The binder covered a mostly helical surface of tubulin-specific chaperone A from Agaricomycetes, where exposed leucine, methionine and aromatic side chains lay among glutamates and lysines.

Target sequence: MSDTAALRRQLKIKTGSAKRLFKEHKSYQKEEEDLTRKLDKLIGENGEEWPIKNTRKMLEESQRLIQDTSSRLGTAVQDLREVTVAAEKVPELDASPELVAAQETLETVSI

Starting minibinder, 63 residues: MLDELLDRMSLDELLDFMIEVMREALRRVRRSGDSAARRRVREALEEFSFLLFRRWRRRKARW

Predicted starting complex, target first:
């Protein structure tokens, strides 16, 4: 596989990975916001202990997923950035769809 | 059928539904006077609520 073909493949793969992790991370952040609001409401209603405990457990799971996806996203962004920098030095890849997509993704998911 | 229902539900609606189902189930078991049965039913419903929540999350990820 030529160096150019390899870079093009890596750009596509690593862009997809970063985009998926970013979407997942944002989704879990929204989960946390919704669960926190629900938990506050349940506590304020002076409700039964069971719903509060159960909702808190769901919130804790979402928080773990936020941390997990944050860590994985950071790695995916670093990997994508390294390939993107290498690809930017190759005239044959200038303005290619794969390179443009990678650059746009890095701008969207800035950490 | 279940997935279609989940697709239409917000997280708040899902949680209210699960809480209502659990309240009704525990109310019915309380009439029996069997505290061990109430504990077993509560634990089963807690497991079910998590399975349903994770299924809802998976459905939401498709959109």

All structures and binding effects here were computed rather than measured, and may be mistaken.

At the start, the binder's second helix laid L11, L15, I19 and M22 across the target's L35, M58, L42, P51 and W50. Its third helix brought F50 and F53 to target M58, and R54 and R57 to target E61. Each step mutated the working design, the best so far, and was compared with it.

## Step 1

L to K at position 11, F to L at 50 and A to D at 61 made the modelled interaction much weaker. Binder K11 left target L35 and formed a salt bridge with D34. The smaller L50 kept target M58 but lost K57, while D61 only grazed target S27 and Y28. The binder's D12 also lost its salt bridge to target K38. Reduced nonpolar cover may have outweighed the new charge pair. The starting sequence remained the working design.

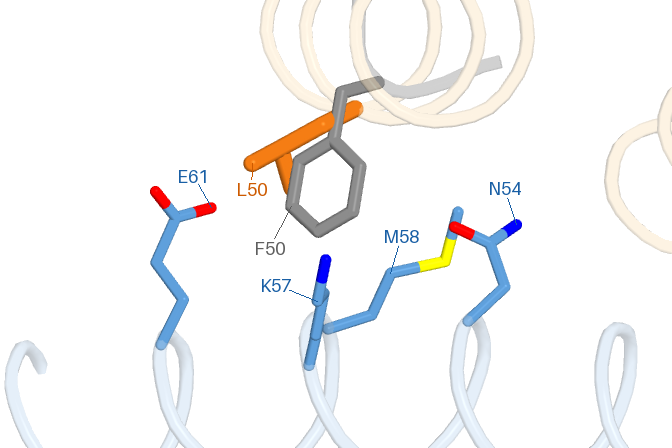
F to L at binder position 50 near target N54, K57, M58 and E61, with the old side chain gray, the new one orange and target residues blue. Throughout, dashed lines are the polar contacts of just the one model drawn; the discussion ignores those that don't recur across predictions.

## Step 2

Changing D to T at position 12 and R to K at 57 was predicted to diminish binding. Neutral T12 gave up the salt bridge to target K38. Binder K57 still paired with target E31 and E61 but no longer lay against Y28, an aromatic ring that suits arginine's flat tip. Either loss could have mattered, and neither mutation was kept.

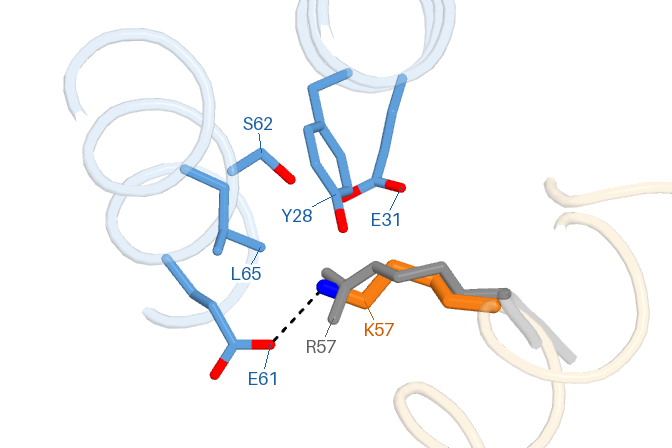
R to K at binder position 57, with target Y28, E31 and E61.

## Step 3

With M to L at position 18 and R to T at 57, the predicted effect was strongly negative. No reliable bound arrangement emerged. Binder M18 had only brushed the target, whereas R57 had engaged Y28, E31 and E61. Short, uncharged threonine was therefore the likelier culprit, and the pair was dropped.

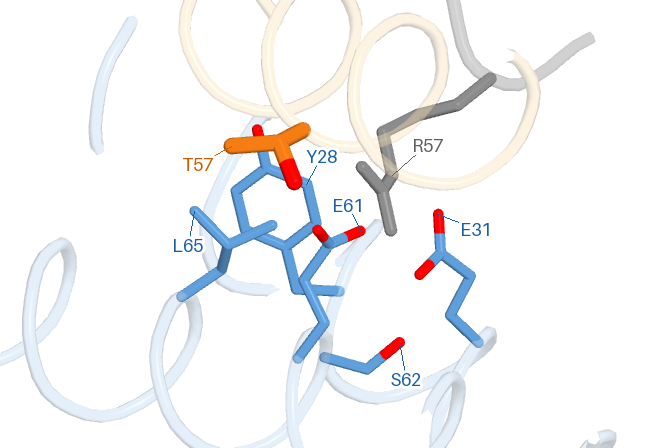
R to T at binder position 57, laid onto the earlier design's pose beside target Y28, E31 and E61.

## Step 4

S to E at position 49 and F to Y at 53 were predicted to diminish binding sharply, and were discarded. The variant could not be placed with confidence. Binder S49 had hydrogen-bonded to target N54, and F53 had rested on E31 and M58. An added charge or hydroxyl may have fitted poorly there, but the effects could not be separated.

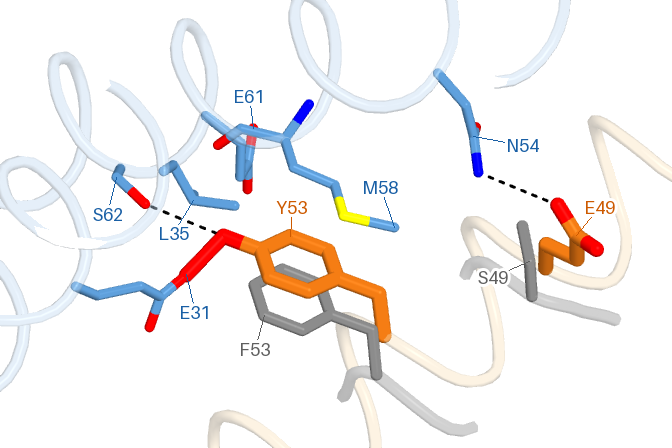
F to Y at binder position 53 and S to E at 49, near target E31, N54 and M58.

## Step 5

The modelled interaction got weaker with S to A at position 49 and R to T at 54. Alanine could not make serine's hydrogen bond to target N54, and threonine lost the salt bridge to target E61. Binder R57 also stopped packing against target E31. These losses brought no new contact in exchange, and the working design stood.

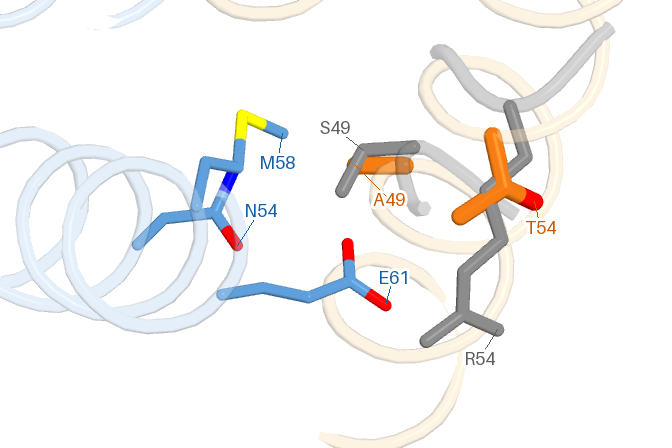
S to A at binder position 49 and R to T at 54, with target N54, M58 and E61.

## Step 6

V to I at position 21 and S to L at 49 left predicted binding about the same. Position 21 had no stable target contact either way. Binder L49 gave up the hydrogen bond to target N54 and only skimmed M58, while nearby packing was reshuffled. That bond thus seemed dispensable, pointing to the lost arginine as the larger cost in step 5. Neither mutation was adopted.

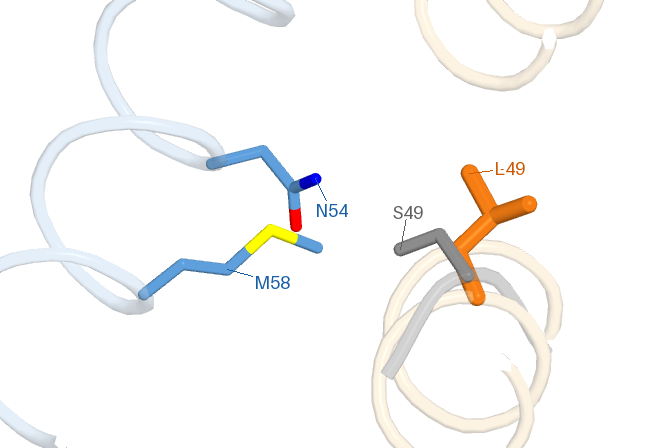
S to L at binder position 49, beside target N54 and M58.

## Step 7

For D to E at position 16 and E to S at 46, the predicted effect was neutral. The longer E16 preserved the salt bridge to target K38 and also packed against it, so either acid appeared to serve. Binder position 46 stayed marginal near target W50 and N54, and S49 lost its hydrogen bond. The working design was unchanged.

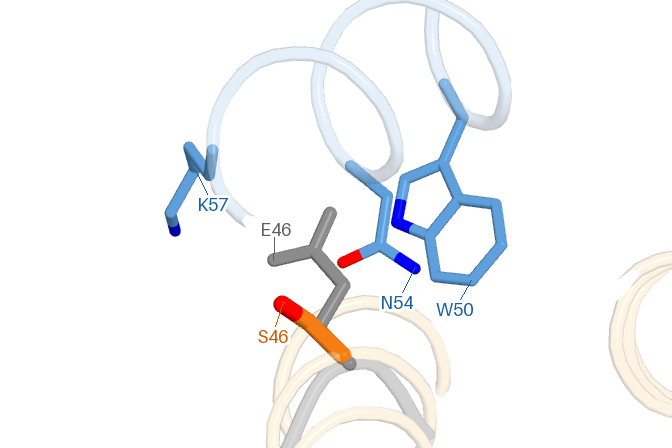
E to S at binder position 46, near target W50, N54 and K57.

## Step 8

F to I at position 50 and F to D at 53 made the modelled interaction far weaker. No dependable complex was obtained. Both phenylalanines had covered target M58, and aspartate would have put a negative charge beside that methionine and the acidic E31, a plausible mismatch. Both mutations were set aside.

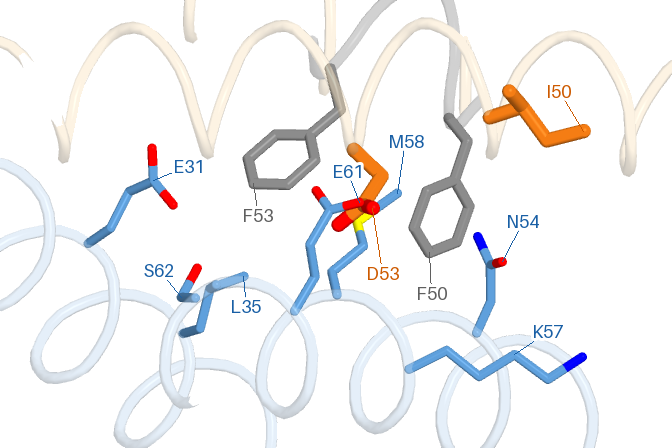
F to I at binder position 50 and F to D at 53, laid onto the earlier design's pose near target E31, K57 and M58.

## Step 9

Predicted binding fell with M to V at position 22 and F to L at 53. Binder V22 still met target W50, and L53 kept M58 but lost E31. Binder R57 no longer packed against target Y28 or E31, although E46 gained a salt bridge to target K57. The phenylalanine ring may have helped seat the neighbouring arginine. Neither mutation went forward.

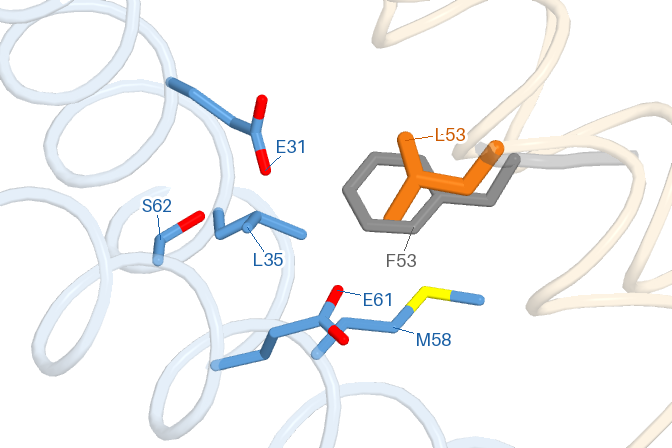
F to L at binder position 53, with target E31, L35 and M58.

## Step 10

M to F at position 18 and R to V at 57 had a strongly negative predicted effect. Binder F18 settled against target M58, and V57 retained Y28, but the salt bridges to target E31 and E61 vanished. Binder F53 also shifted from target E31 to L35. Nonpolar packing apparently could not replace a positive charge between those glutamates, and the variant was dropped.

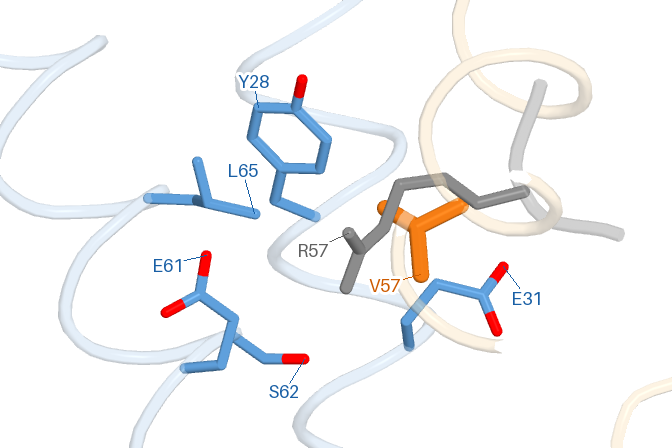
R to V at binder position 57, with target Y28, E31 and E61.

## Step 11

F to M at position 50 and A to L at 61 were predicted to boost binding. Flexible M50 preserved the packing against target K57 and M58. Binder A61 had scarcely reached target K23, but leucine lay against E24 and Y28, extending the nonpolar cover in a way that aspartate had not in step 1. Binder L15 gained target L35, while S49 lost its hydrogen bond. This variant became the working design.

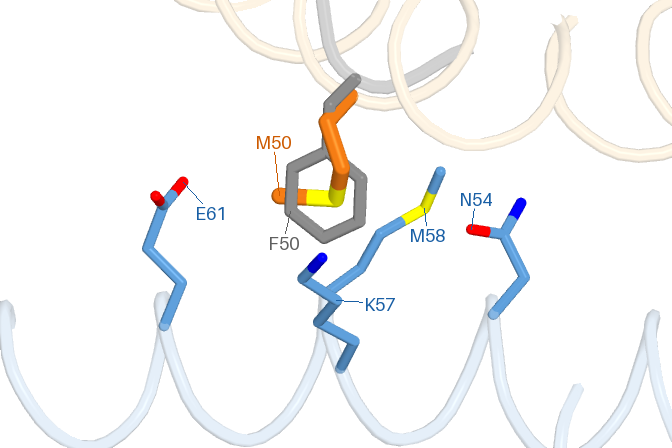
F to M at binder position 50, with target N54, K57, M58 and E61.

## Step 12

V to A at position 29 and R to A at 31 made no appreciable difference to predicted binding. Neither of these second-helix positions held a lasting target contact before or after, which probably explained the tolerance. The step 11 design stayed in place.

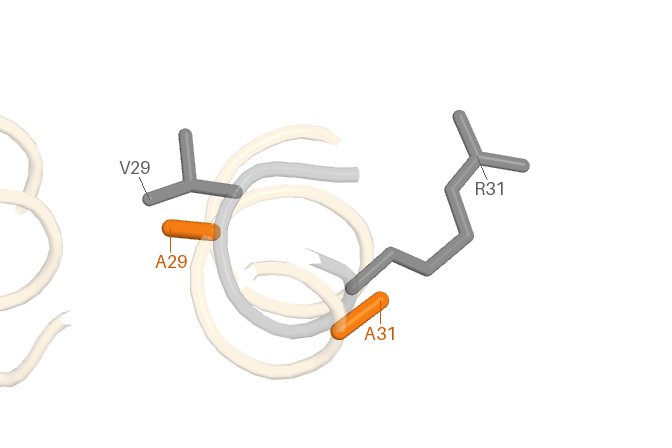
V to A at binder position 29 and R to A at 31, with no target residue close enough to be drawn.

## Step 13

The modelled interaction became much weaker with D to E at position 12, R to P at 42 and R to L at 54. Its geometry was too uncertain to read contacts from. Proline could have distorted the third helix where binder R42 had met target W50, and leucine removed the charge paired with target E61. Glutamate at least retained the charge that had faced target K38. None was kept.

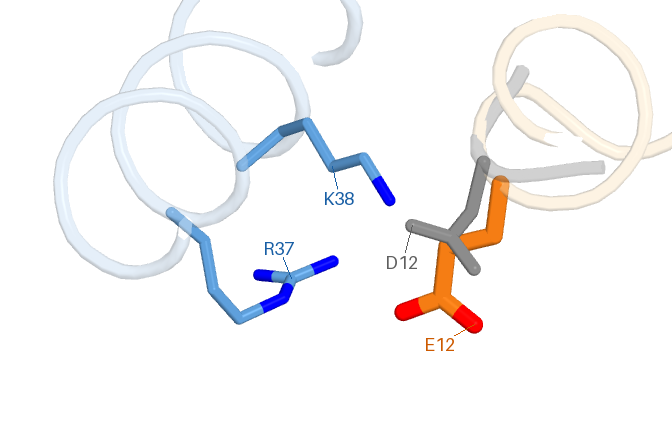
D to E at binder position 12, laid onto the earlier design's pose near target R37 and K38.

## Step 14

With D to E at position 12, M to L at 18 and M to Y at 22, the predicted effect was positive. Binder E12 switched its salt bridge from target K38 to K41, and L18 eased off M58. Y22 spanned target W50 and P51, whose rings suit an aromatic partner. Around target W50, binder L45 and E46 gained packing and R42 a backbone hydrogen bond, while I19, R23 and L26 lost contact.

All three mutations entered the working design, with no way to credit one alone. The presence of L18 and E12 here suggested that their companions had caused the trouble in steps 3 and 13.

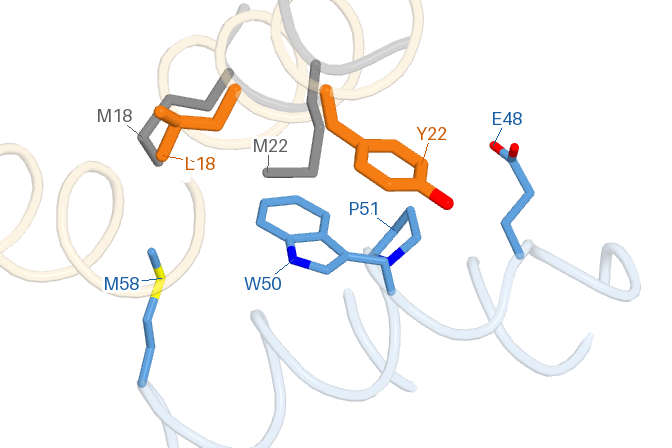
M to Y at binder position 22 and M to L at 18, with target E48, W50, P51 and M58.

## Step 15

M to S at position 1, E to D at 46 and M to F at 50 left the modelled interaction essentially unchanged. Binder residue 1 stayed off the interface. D46 kept a salt bridge to target K53 and traded packing on W50 for a hydrogen bond. Binder F50 covered target K57, M58 and E61 just as methionine had, hinting that step 11 owed more to its leucine. These mutations were not retained.

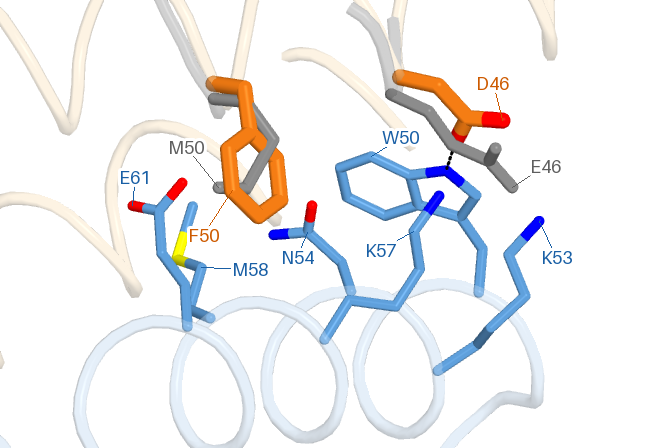
M to F at binder position 50 and E to D at 46, with target W50, K53, K57, M58 and E61.

## Step 16

R to Y at position 54 and L to W at 61 were predicted to diminish binding. Binder Y54 replaced the salt bridge to target E61 with a hydrogen bond and packing. Bulkier W61 met the same target E24 and Y28 as leucine, and binder L15 lost target L35. The missing charge was a plausible cause, as in step 5. The step 14 design was kept.

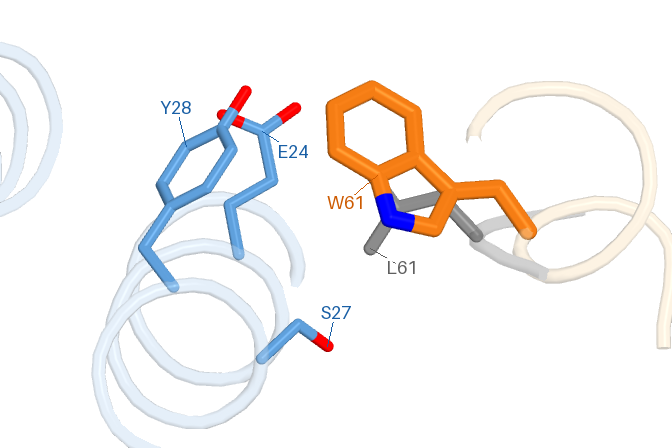
L to W at binder position 61, beside target E24, S27 and Y28.

## Step 17

L to M at position 45 and F to N at 53 had a large negative predicted effect. Binder M45 still rested on target W50, but the small, polar N53 kept only M58 and lost E31. The salt bridge from binder E12 to target K41 and the backbone hydrogen bond from R42 to target W50 also disappeared. Removing the ring may have unsettled the wider interface, and the variant was rejected.

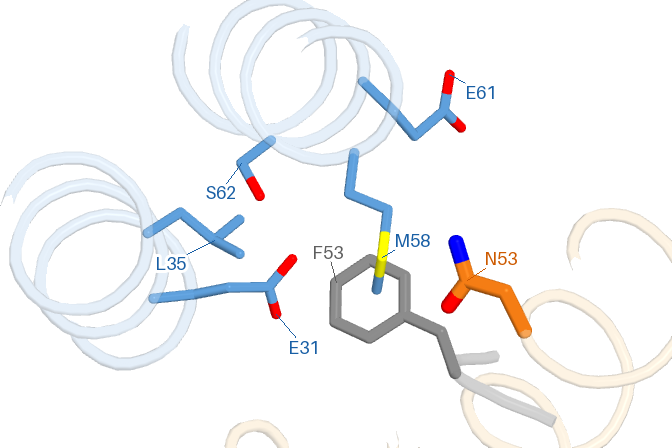
F to N at binder position 53, with target E31, L35 and M58.

## What the predictions favored

The best design overall came from step 14, carrying E12, L18, Y22, M50 and L61. Its predicted binding was far stronger than the start's, and its interface was modelled with confidence.

Final sequence: MLDELLDRMSLEELLDFLIEVYREALRRVRRSGDSAARRRVREALEEFSMLLFRRWRRRKLRW

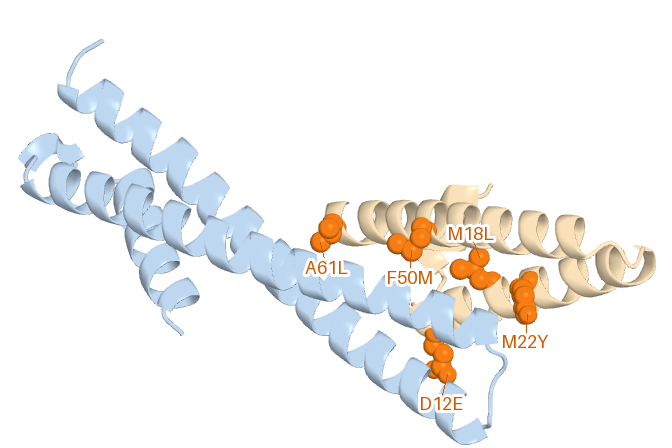
The final complex, with the target pale blue, the binder pale orange and side chains that differ from the start as orange spheres.

The predictions favored nonpolar cover over target L35 and M58, supplied by binder L11, L15, methionine or phenylalanine at 50, and phenylalanine at 53. At one end of the site, they favored binder Y22 against target W50 and P51, supported by I19, R42 and L45. At the other, they favored a leucine at 61 against target E24 and Y28.

Around that core, they favored complementary charges: binder arginines at 54 and 57 for target E61 and E31, R23 for target E48, and acids at 12, 16 and 46 for target K41, K38 and K53. Binder positions 1, 21, 29 and 31 appeared tolerant, and the hydrogen bond from 49 seemed optional.

Although mutations were always tested in combination, every variant that replaced binder F53, R54 or R57 had weaker predicted binding. The predictions argued for leaving those residues intact, and for avoiding charges on the nonpolar core and proline within the contacting helix.